# Mutating a minibinder against a Marinomonas cytochrome c5 family protein

The starting design was an 81-residue minibinder that set three helices against its target, a cytochrome c5 family protein from Marinomonas.

Target: MHSQAANADAPHNNQSTKPYKGRAVEQIYNTYCIACHMSGVAGAPRFGHAEDWQPHVDKGIEVLLEHVITGFKAMPPRGICSDCSDEELLHTIHYMIDQSQ

Starting binder: SEERYRRAFEEDRELFLEAFARLSPAERRELRRQFPKAGPYMRRRLRRILREARTPEERREAFFQLMRLELIEDIVFFGDQ

The predicted pose of the binder on its target:
């Protein structure tokens, strides 16, 4: 079903062109994020629902990453994954947005 | 209505049980280690939303979200029992 998982791991036009060396973003999502983002616990933008993500996309990826790192509304800092690096979080955010188009 | 919430709750339960079952023992252990850092924060925020709810629907929604959080915690800590 996730024939495009490799595309989700590709570097985006983020701070540099460094190759991504973190965990597979699908694994991060399935381990730490799915519990809240599959069904929208406490207003979490729902995986697969473009309408949920559009206001966040409009604010920009840098703002989204900052909110994930520091916590935002009911979302705790770094979500459940306290050992996820900033790069892992950034790529996982891109994965969720890409899969919600 | 109440049927919508009950159905959504059961669907959430099935999805998360399946997701949890696909985790390796190491991933389950790591999730259990990290969840206590996040759960209290989420519960505090949801309880605030419940206290501030102005309509019966807002109150039901907030309570539903608290129930979903408790379901997630139960599965994380006891879901392989």
């Amino acid at each position: 079903m996730h024939s495009q998982a490799a595309n989700a791991d590709a570097p985006h036009n983020n701070q540099s062109t460094k190759p991504y060396k973190g965990r597979a973003v699908e694994q991060i999502y399935n381990t730490y994020c799915i519990a809240c983002h599959m069904s929208g616990v406490a207003g979490a933008p729902r995986f697969g629902h473009a309408e949920d993500w559009q206001p966040h996309v409009d604010k920009g990826i840098e703002v989204l990453l900052e909110h994930v790192i520091t916590g935002f509304k009911a979302m705790p800092p770094r979500g459940i994954c306290s050992d996820c690096s900033d790069e892992e979080l950034l790529h996982t955010i891109h994965y969720m947005i890409d899969q919600s188009q | 209505s109440e049927e919508r919430y009950r159905r959504a709750f059961e669907e959430d339960r099935e999805l998360f049980l399946e997701a949890f079952a696909r985790l390796s023992p190491a991933e389950r252990r790591e999730l259990r280690r990290q969840f206590p850092k996040a759960g209290p924060y989420m519960r505090r925020r949801l309880r605030r939303i419940l206290r501030e709810a102005r309509t019966p629907e807002e109150r039901r929604e907030a309570f539903f979200q608290l129930m979903r959080l408790e379901l997630i915690e139960d599965i994380v800590f006891f879901g392989d029992q």

Binder helix 1 lay along target Ile34, Ala35 and Ser39. Helix 2 reached from target Tyr32 across the loop running from Lys73 to Asp83, and helix 3 covered target Ser39, Val41 and Ala42. All structures and changes in binding described here were predicted, not measured. Each mutant was made from, and compared with, the best design so far, called the baseline.

## Helices 2 and 3 against the target loops

Adding Tyr41→Asn/Gln65→Phe/Arg68→Ala was predicted to make binding much weaker. Binder Tyr41 had covered target Ala74 through Pro77, while Gln65 and Arg68 had hydrogen-bonded to target Ala42 and Ser39, respectively. The mutant could not be placed reliably, perhaps because two helices lost their footholds at once.

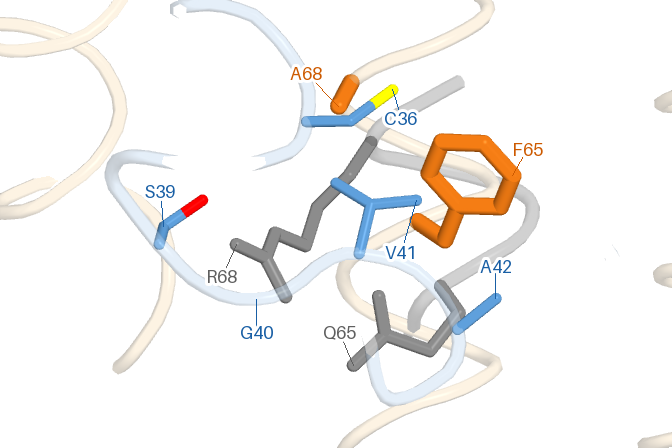
Gln65→Phe/Arg68→Ala overlaid on the baseline pose near target Ser39, Val41 and Ala42, with old side chains gray, new ones orange and target residues blue. Here and below, any dashes link polar atoms that lie close in one sampled model; the text follows the consensus of the predictions, so the two can differ.

The Asp12→Lys/Glu30→Tyr/Lys37→Asn mutant was expected to lose much of its affinity. Binder Asp12 had hydrogen-bonded to target Ser39, Glu30 had rested on target Tyr32, and Lys37 had grazed target Ser82. Removing Glu30's negative charge from beside target Asp83 might have eased a repulsion, but no dependable complex emerged to show it.

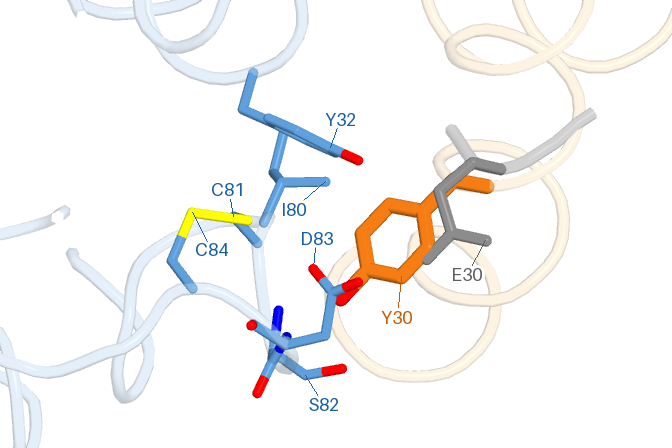
Glu30→Tyr overlaid on the baseline pose near target Tyr32, Ser82 and Asp83.

With Gln34→Leu/Met42→Arg/Arg68→Val introduced, the computed verdict was severe impairment. Binder Gln34 had hydrogen-bonded to target Ser82 and Asp83, and Arg68 to target Ser39, which leucine and valine side chains cannot do. Arg42 also put a charge where methionine had met target Pro76. The mutant's position on the target remained uncertain.

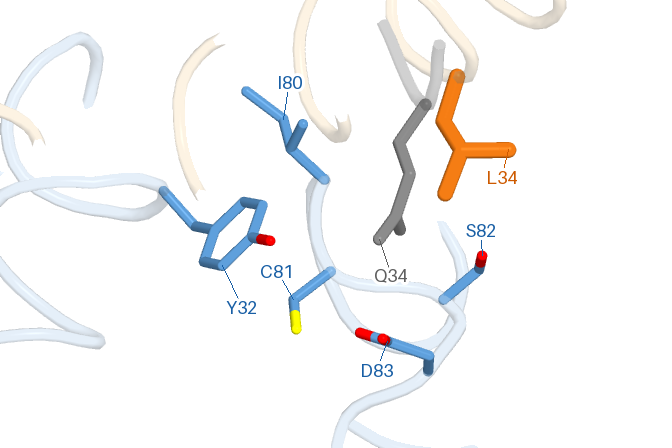
Gln34→Leu overlaid on the baseline pose near target Ile80, Ser82 and Asp83.

## Helices 1 and 2, from target Ala35 to Pro77

Given Leu15→Arg/Tyr41→Trp, predicted binding rose, and this mutant became the baseline. Binder Arg15 kept leucine's contact with target Met38 and added hydrogen bonds to the backbones of target Met38 and Phe47. Trp41 settled on target Pro76 and Pro77, a narrower footprint than tyrosine's, though proline rings suit a broad aromatic face. Either mutation could have driven the gain.

Elsewhere, binder Asp12 traded its hydrogen bond to target Ser39 for a salt bridge with target Arg46, and Phe16 reached target Met38. Binder Ala19 and Glu27 lost their links to target Ile34 and Gln27, respectively.

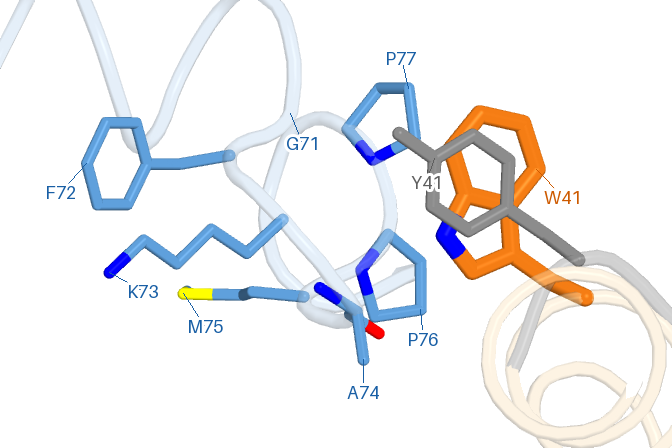
Tyr41→Trp beside target Ala74, Met75, Pro76 and Pro77.

When the binder took on Phe35→Pro/Val76→Leu, its modelled engagement was badly impaired. Binder Phe35 had lain against target Ala35 and Cys36, while Val76 had only brushed target Ala35. No clear binding mode was found. Proline removed the aromatic ring and may also have distorted helix 2.

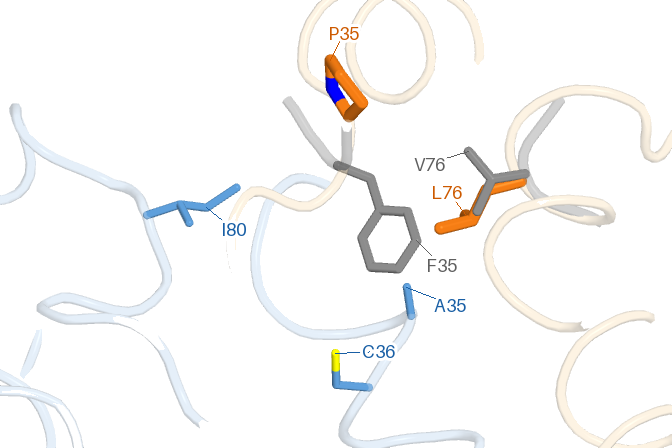
Phe35→Pro/Val76→Leu overlaid on the baseline pose near target Ala35, Cys36 and Ile80.

Adding Ala19→Trp/Arg45→Gln was computed to weaken binding greatly. Binder Ala19 had fitted against target Met38, and Arg45 had run along target Lys73 and Ala74. Tryptophan may have been too bulky for the first site, or glutamine too short for the second, but the complex was too uncertain to tell.

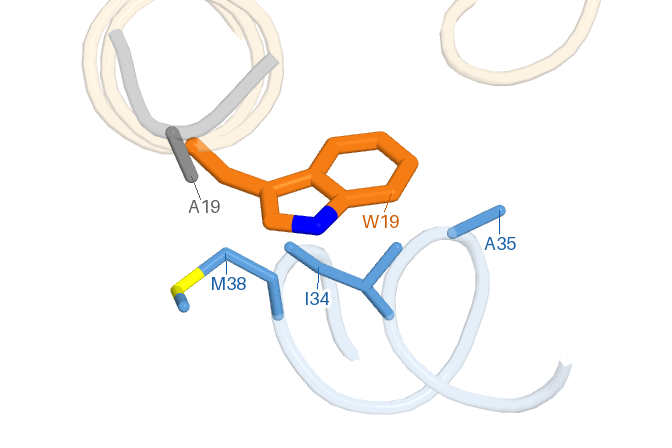
Ala19→Trp overlaid on the baseline pose near target Ile34, Ala35 and Met38.

## Around target Thr31 and Ala42

The Glu30→Lys/Gln65→Glu mutant was predicted to gain affinity, and both mutations were carried forward. Binder Lys30 retained the contact with target Thr31 and added Tyr32, despite lying near the positive target Arg23. Glu65, like glutamine, touched target Ala42 and hydrogen-bonded to its backbone. Lysine's long hydrocarbon stem may have suited the tyrosine ring, or glutamate may have been the better hydrogen-bond acceptor.

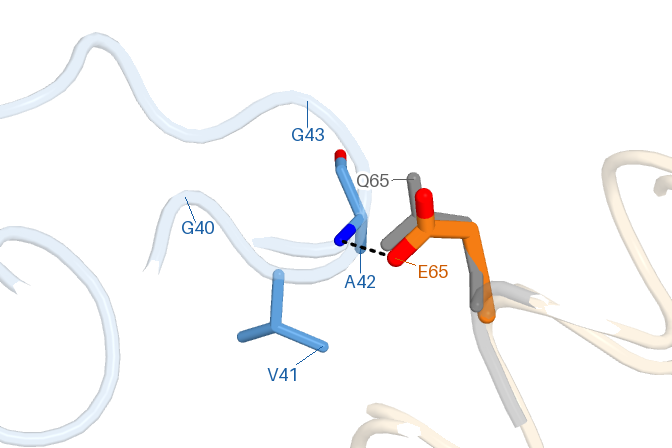
Gln65→Glu beside target Val41, Ala42 and Gly43.

For Leu31→Lys/Phe35→Met, the predicted verdict was a large loss of binding. Binder Leu31 had leaned on target Thr31 and Ile34, next to Phe35 on target Ala35 and Cys36. The mutant found no convincing placement, plausibly because this largely nonpolar patch received a charge and lost a rigid ring.

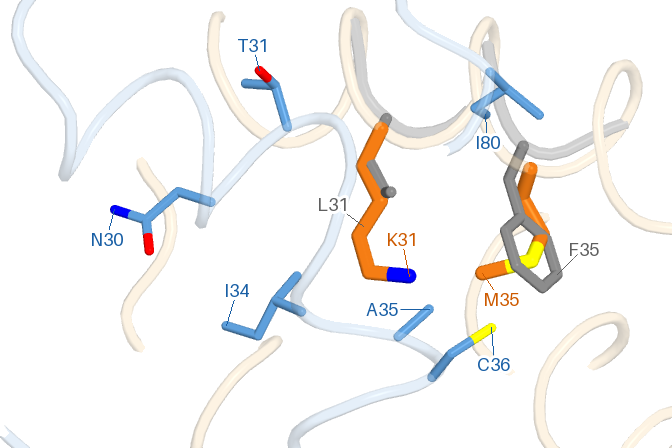
Leu31→Lys/Phe35→Met overlaid on the baseline pose near target Thr31, Ile34, Ala35 and Cys36.

With Asp12→Gln/Trp41→Arg, modelled binding dropped sharply. Neutral glutamine could not keep binder Asp12's salt bridge to target Arg46, and arginine was probably a poor substitute for the tryptophan over target Met75, Pro76 and Pro77. The new contacts could not be established.

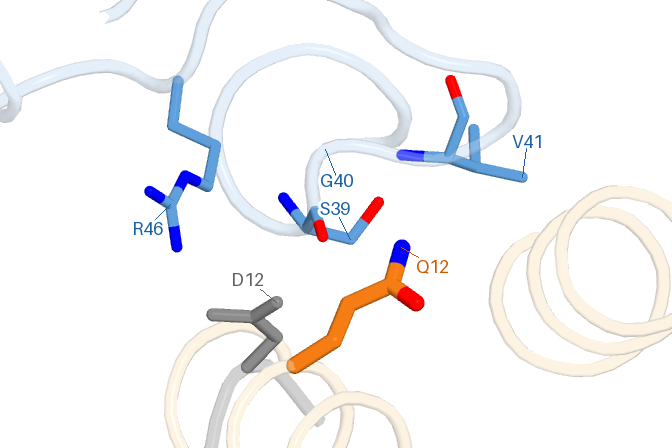
Asp12→Gln overlaid on the baseline pose near target Ser39 and Arg46.

Once the binder carried Phe35→Leu/Glu65→Thr, its engagement was expected to suffer heavily. Leucine kept binder position 35 hydrophobic but offered less surface for target Ala35 and Cys36. Threonine may have fallen short of the target Ala42 backbone that Glu65 had reached. Without a trustworthy complex, both explanations remained inferences.

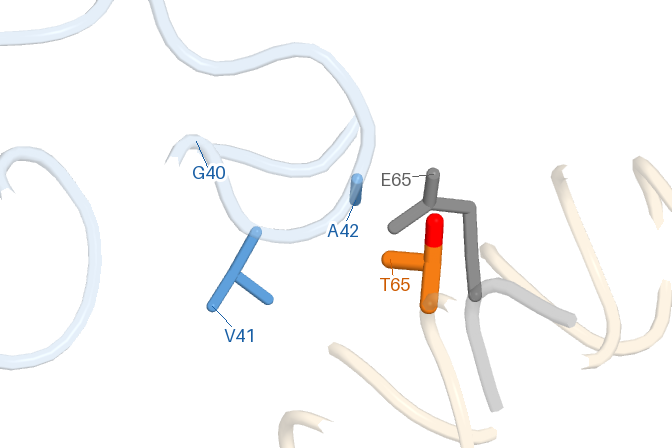
Glu65→Thr beside target Gly40, Val41 and Ala42.

## The rim and the surface beyond it

Adding Arg13→Lys/Glu70→Arg was predicted to make binding far weaker. Neither binder position held a steady contact with the target before or after, although binder Leu31 lost its contact with target Thr31. The contacts did not explain so large an effect.

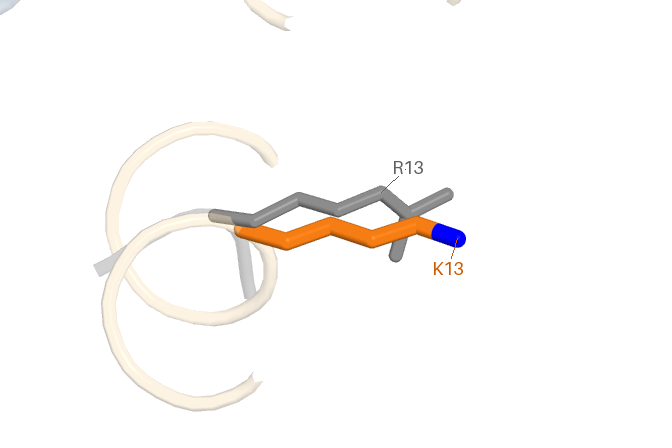
Arg13→Lys, with the old binder overlaid on the new pose and no target residue near enough to draw.

The Lys30→Thr/Gln34→Trp/Arg45→Ile mutant lost a great deal of computed affinity. Binder Lys30 and Gln34 had both met target Tyr32, and Arg45 had flanked target Lys73 and Ala74. No reliable arrangement replaced these contacts. The short, branched threonine and isoleucine may have lacked reach, or tryptophan may have crowded the tyrosine.

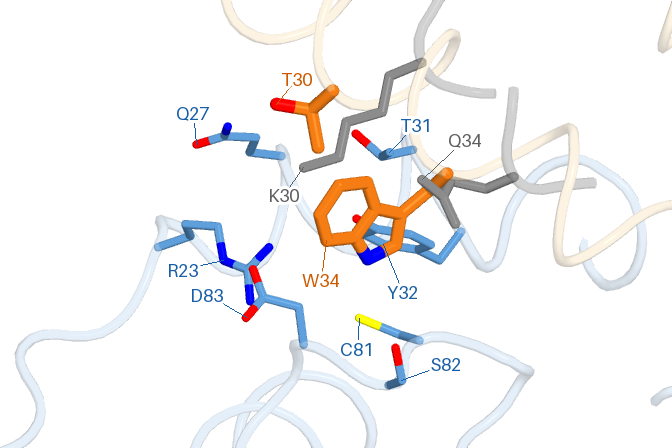
Lys30→Thr/Gln34→Trp beside target Arg23, Thr31 and Tyr32.

With Leu23→Ile/Leu69→His introduced, the modelled result was a major impairment. Binder Leu23, in a loop, had touched target Asn30, and Leu69 had skimmed target Val41. These modest contacts offered little explanation for why the mutant could no longer be positioned with any certainty.

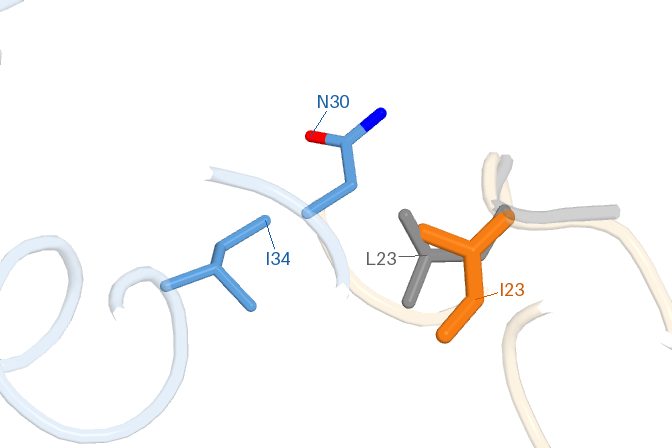
Leu23→Ile overlaid on the baseline pose near target Asn30 and Ile34.

## Helices 1 and 3 around target Ser39

Given Asp12→Gly/Arg68→Phe, predicted binding increased, and the pair joined the baseline. Binder Gly12 gave up the salt bridge to target Arg46 and made only glancing contact with target Met38 and Ser39. Phe68 lost arginine's hydrogen bond to the target Ser39 backbone but lay against both Ser39 and Val41. Binder Ala19 regained target Ile34, and Arg45 hydrogen-bonded to the target Lys73 backbone. A closer overall fit may have outweighed the lost polar links.

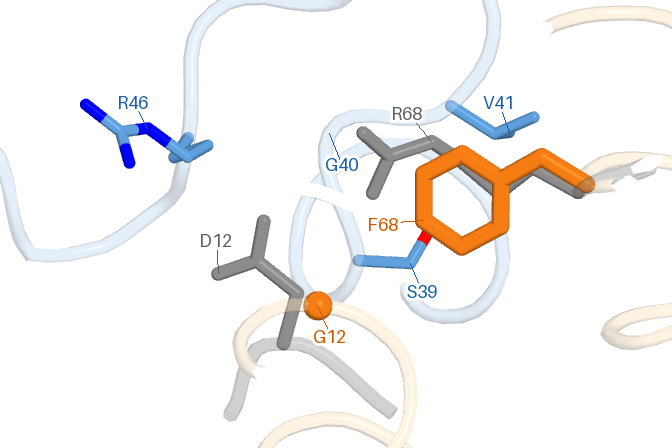
Asp12→Gly/Arg68→Phe beside target Ser39, Val41 and Arg46.

When the binder took on Phe16→Leu/Phe35→Val/Glu65→Ile, its computed engagement deteriorated severely. Binder Phe16 had covered target Ile34, Ala35 and Ser39, and Phe35 had covered target Ala35 and Cys36. Smaller side chains may have left gaps there, and isoleucine could not supply Glu65's hydrogen bond to target Ala42. The bound geometry was unresolved.

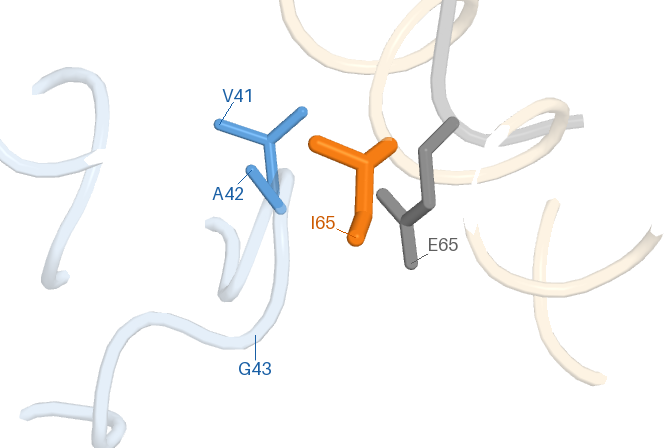
Glu65→Ile overlaid on the baseline pose near target Val41, Ala42 and Gly43.

Adding Gly12→Glu/Glu27→Leu/Glu65→Asn was expected to loosen binding greatly. An acid returned to binder position 12, but leucine removed the group with which Glu27 had hydrogen-bonded to target Asn30, and Asn65 may have been too short to reach target Ala42. No credible complex showed which mattered most.

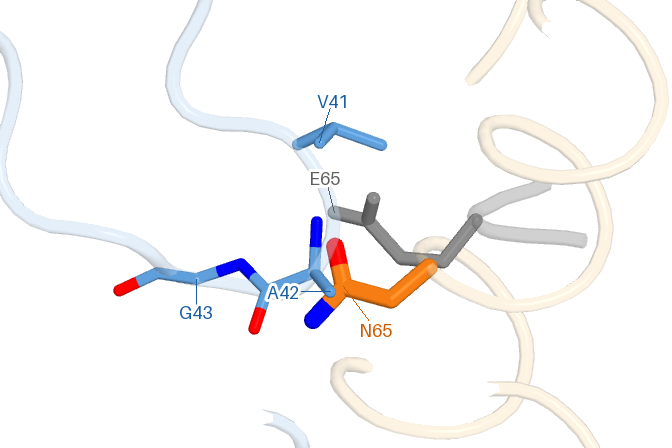
Glu65→Asn beside target Val41, Ala42 and Gly43.

## Helix 2 beside target Tyr32

The Gln34→Ser/Leu50→Tyr/Ile75→Val mutant gained predicted affinity and became the baseline. Binder Ser34 stayed against target Tyr32 and added a hydrogen bond to the target Thr31 backbone. Binder positions 50 and 75 had no lasting target contact before or after. Elsewhere, binder Leu31 gained target Ile34, while Ala38 lost target Ile80. Serine's compact hydroxyl offered the most direct explanation, though the other mutations could have acted through the fold.

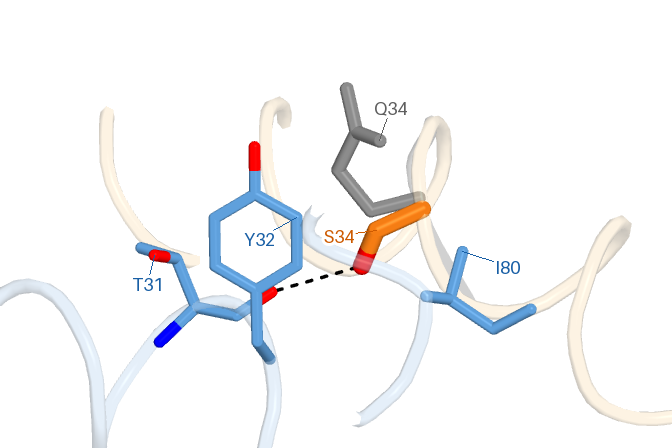
Gln34→Ser beside target Thr31, Tyr32 and Ile80.

## The whole interface

That mutant was the best design overall, predicted to bind far better than the start through a confidently modelled interface. It carried Asp12→Gly/Leu15→Arg/Glu30→Lys/Gln34→Ser/Tyr41→Trp/Leu50→Tyr/Gln65→Glu/Arg68→Phe/Ile75→Val.

Final binder: SEERYRRAFEEGRERFLEAFARLSPAERRKLRRSFPKAGPWMRRRLRRIYREARTPEERREAFFELMFLELIEDVVFFGDQ

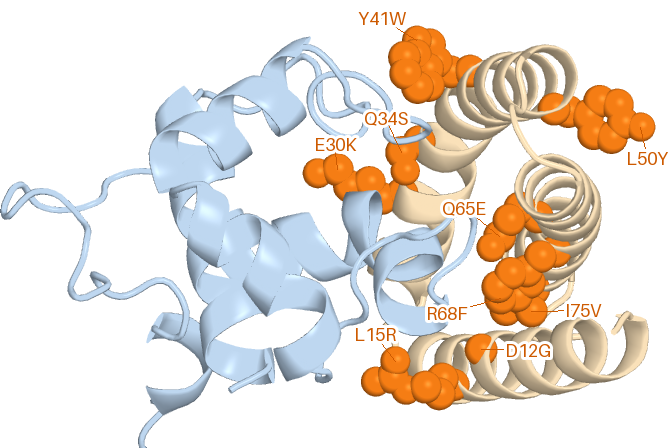
The final complex, with the target pale blue, the binder pale orange and side chains that differ from the start as orange spheres.

Because mutations always came in groups, each position's preference remained an inference. The predictions favored a nonpolar center, with binder Phe16, a small Ala19, Leu31, Phe35 and Ile72 around the target helix from Ile34 to Ser39. They also favored aromatic rings on its flanks: Trp41 on target Pro76 and Pro77, supported by Met42 and the long Arg45 along the same loop, and Phe68 on target Ser39 and Val41.

The favored polar side chains mostly reached target backbone: binder Arg15 to Met38 and Phe47, Ser34 to Thr31, and Glu65 to Ala42. Binder Glu27 at target Asn30 and Lys30 at target Tyr32 lined the edge, whereas the salt bridge to target Arg46 was dispensable.

The predictions disfavored combinations that replaced binder Phe35, removed the ring at 41, shortened Arg45, put a positive charge at 31 or 42, or made 65 shorter or nonpolar. Even changes outside the contact surface, at binder positions 13 and 70, called for caution.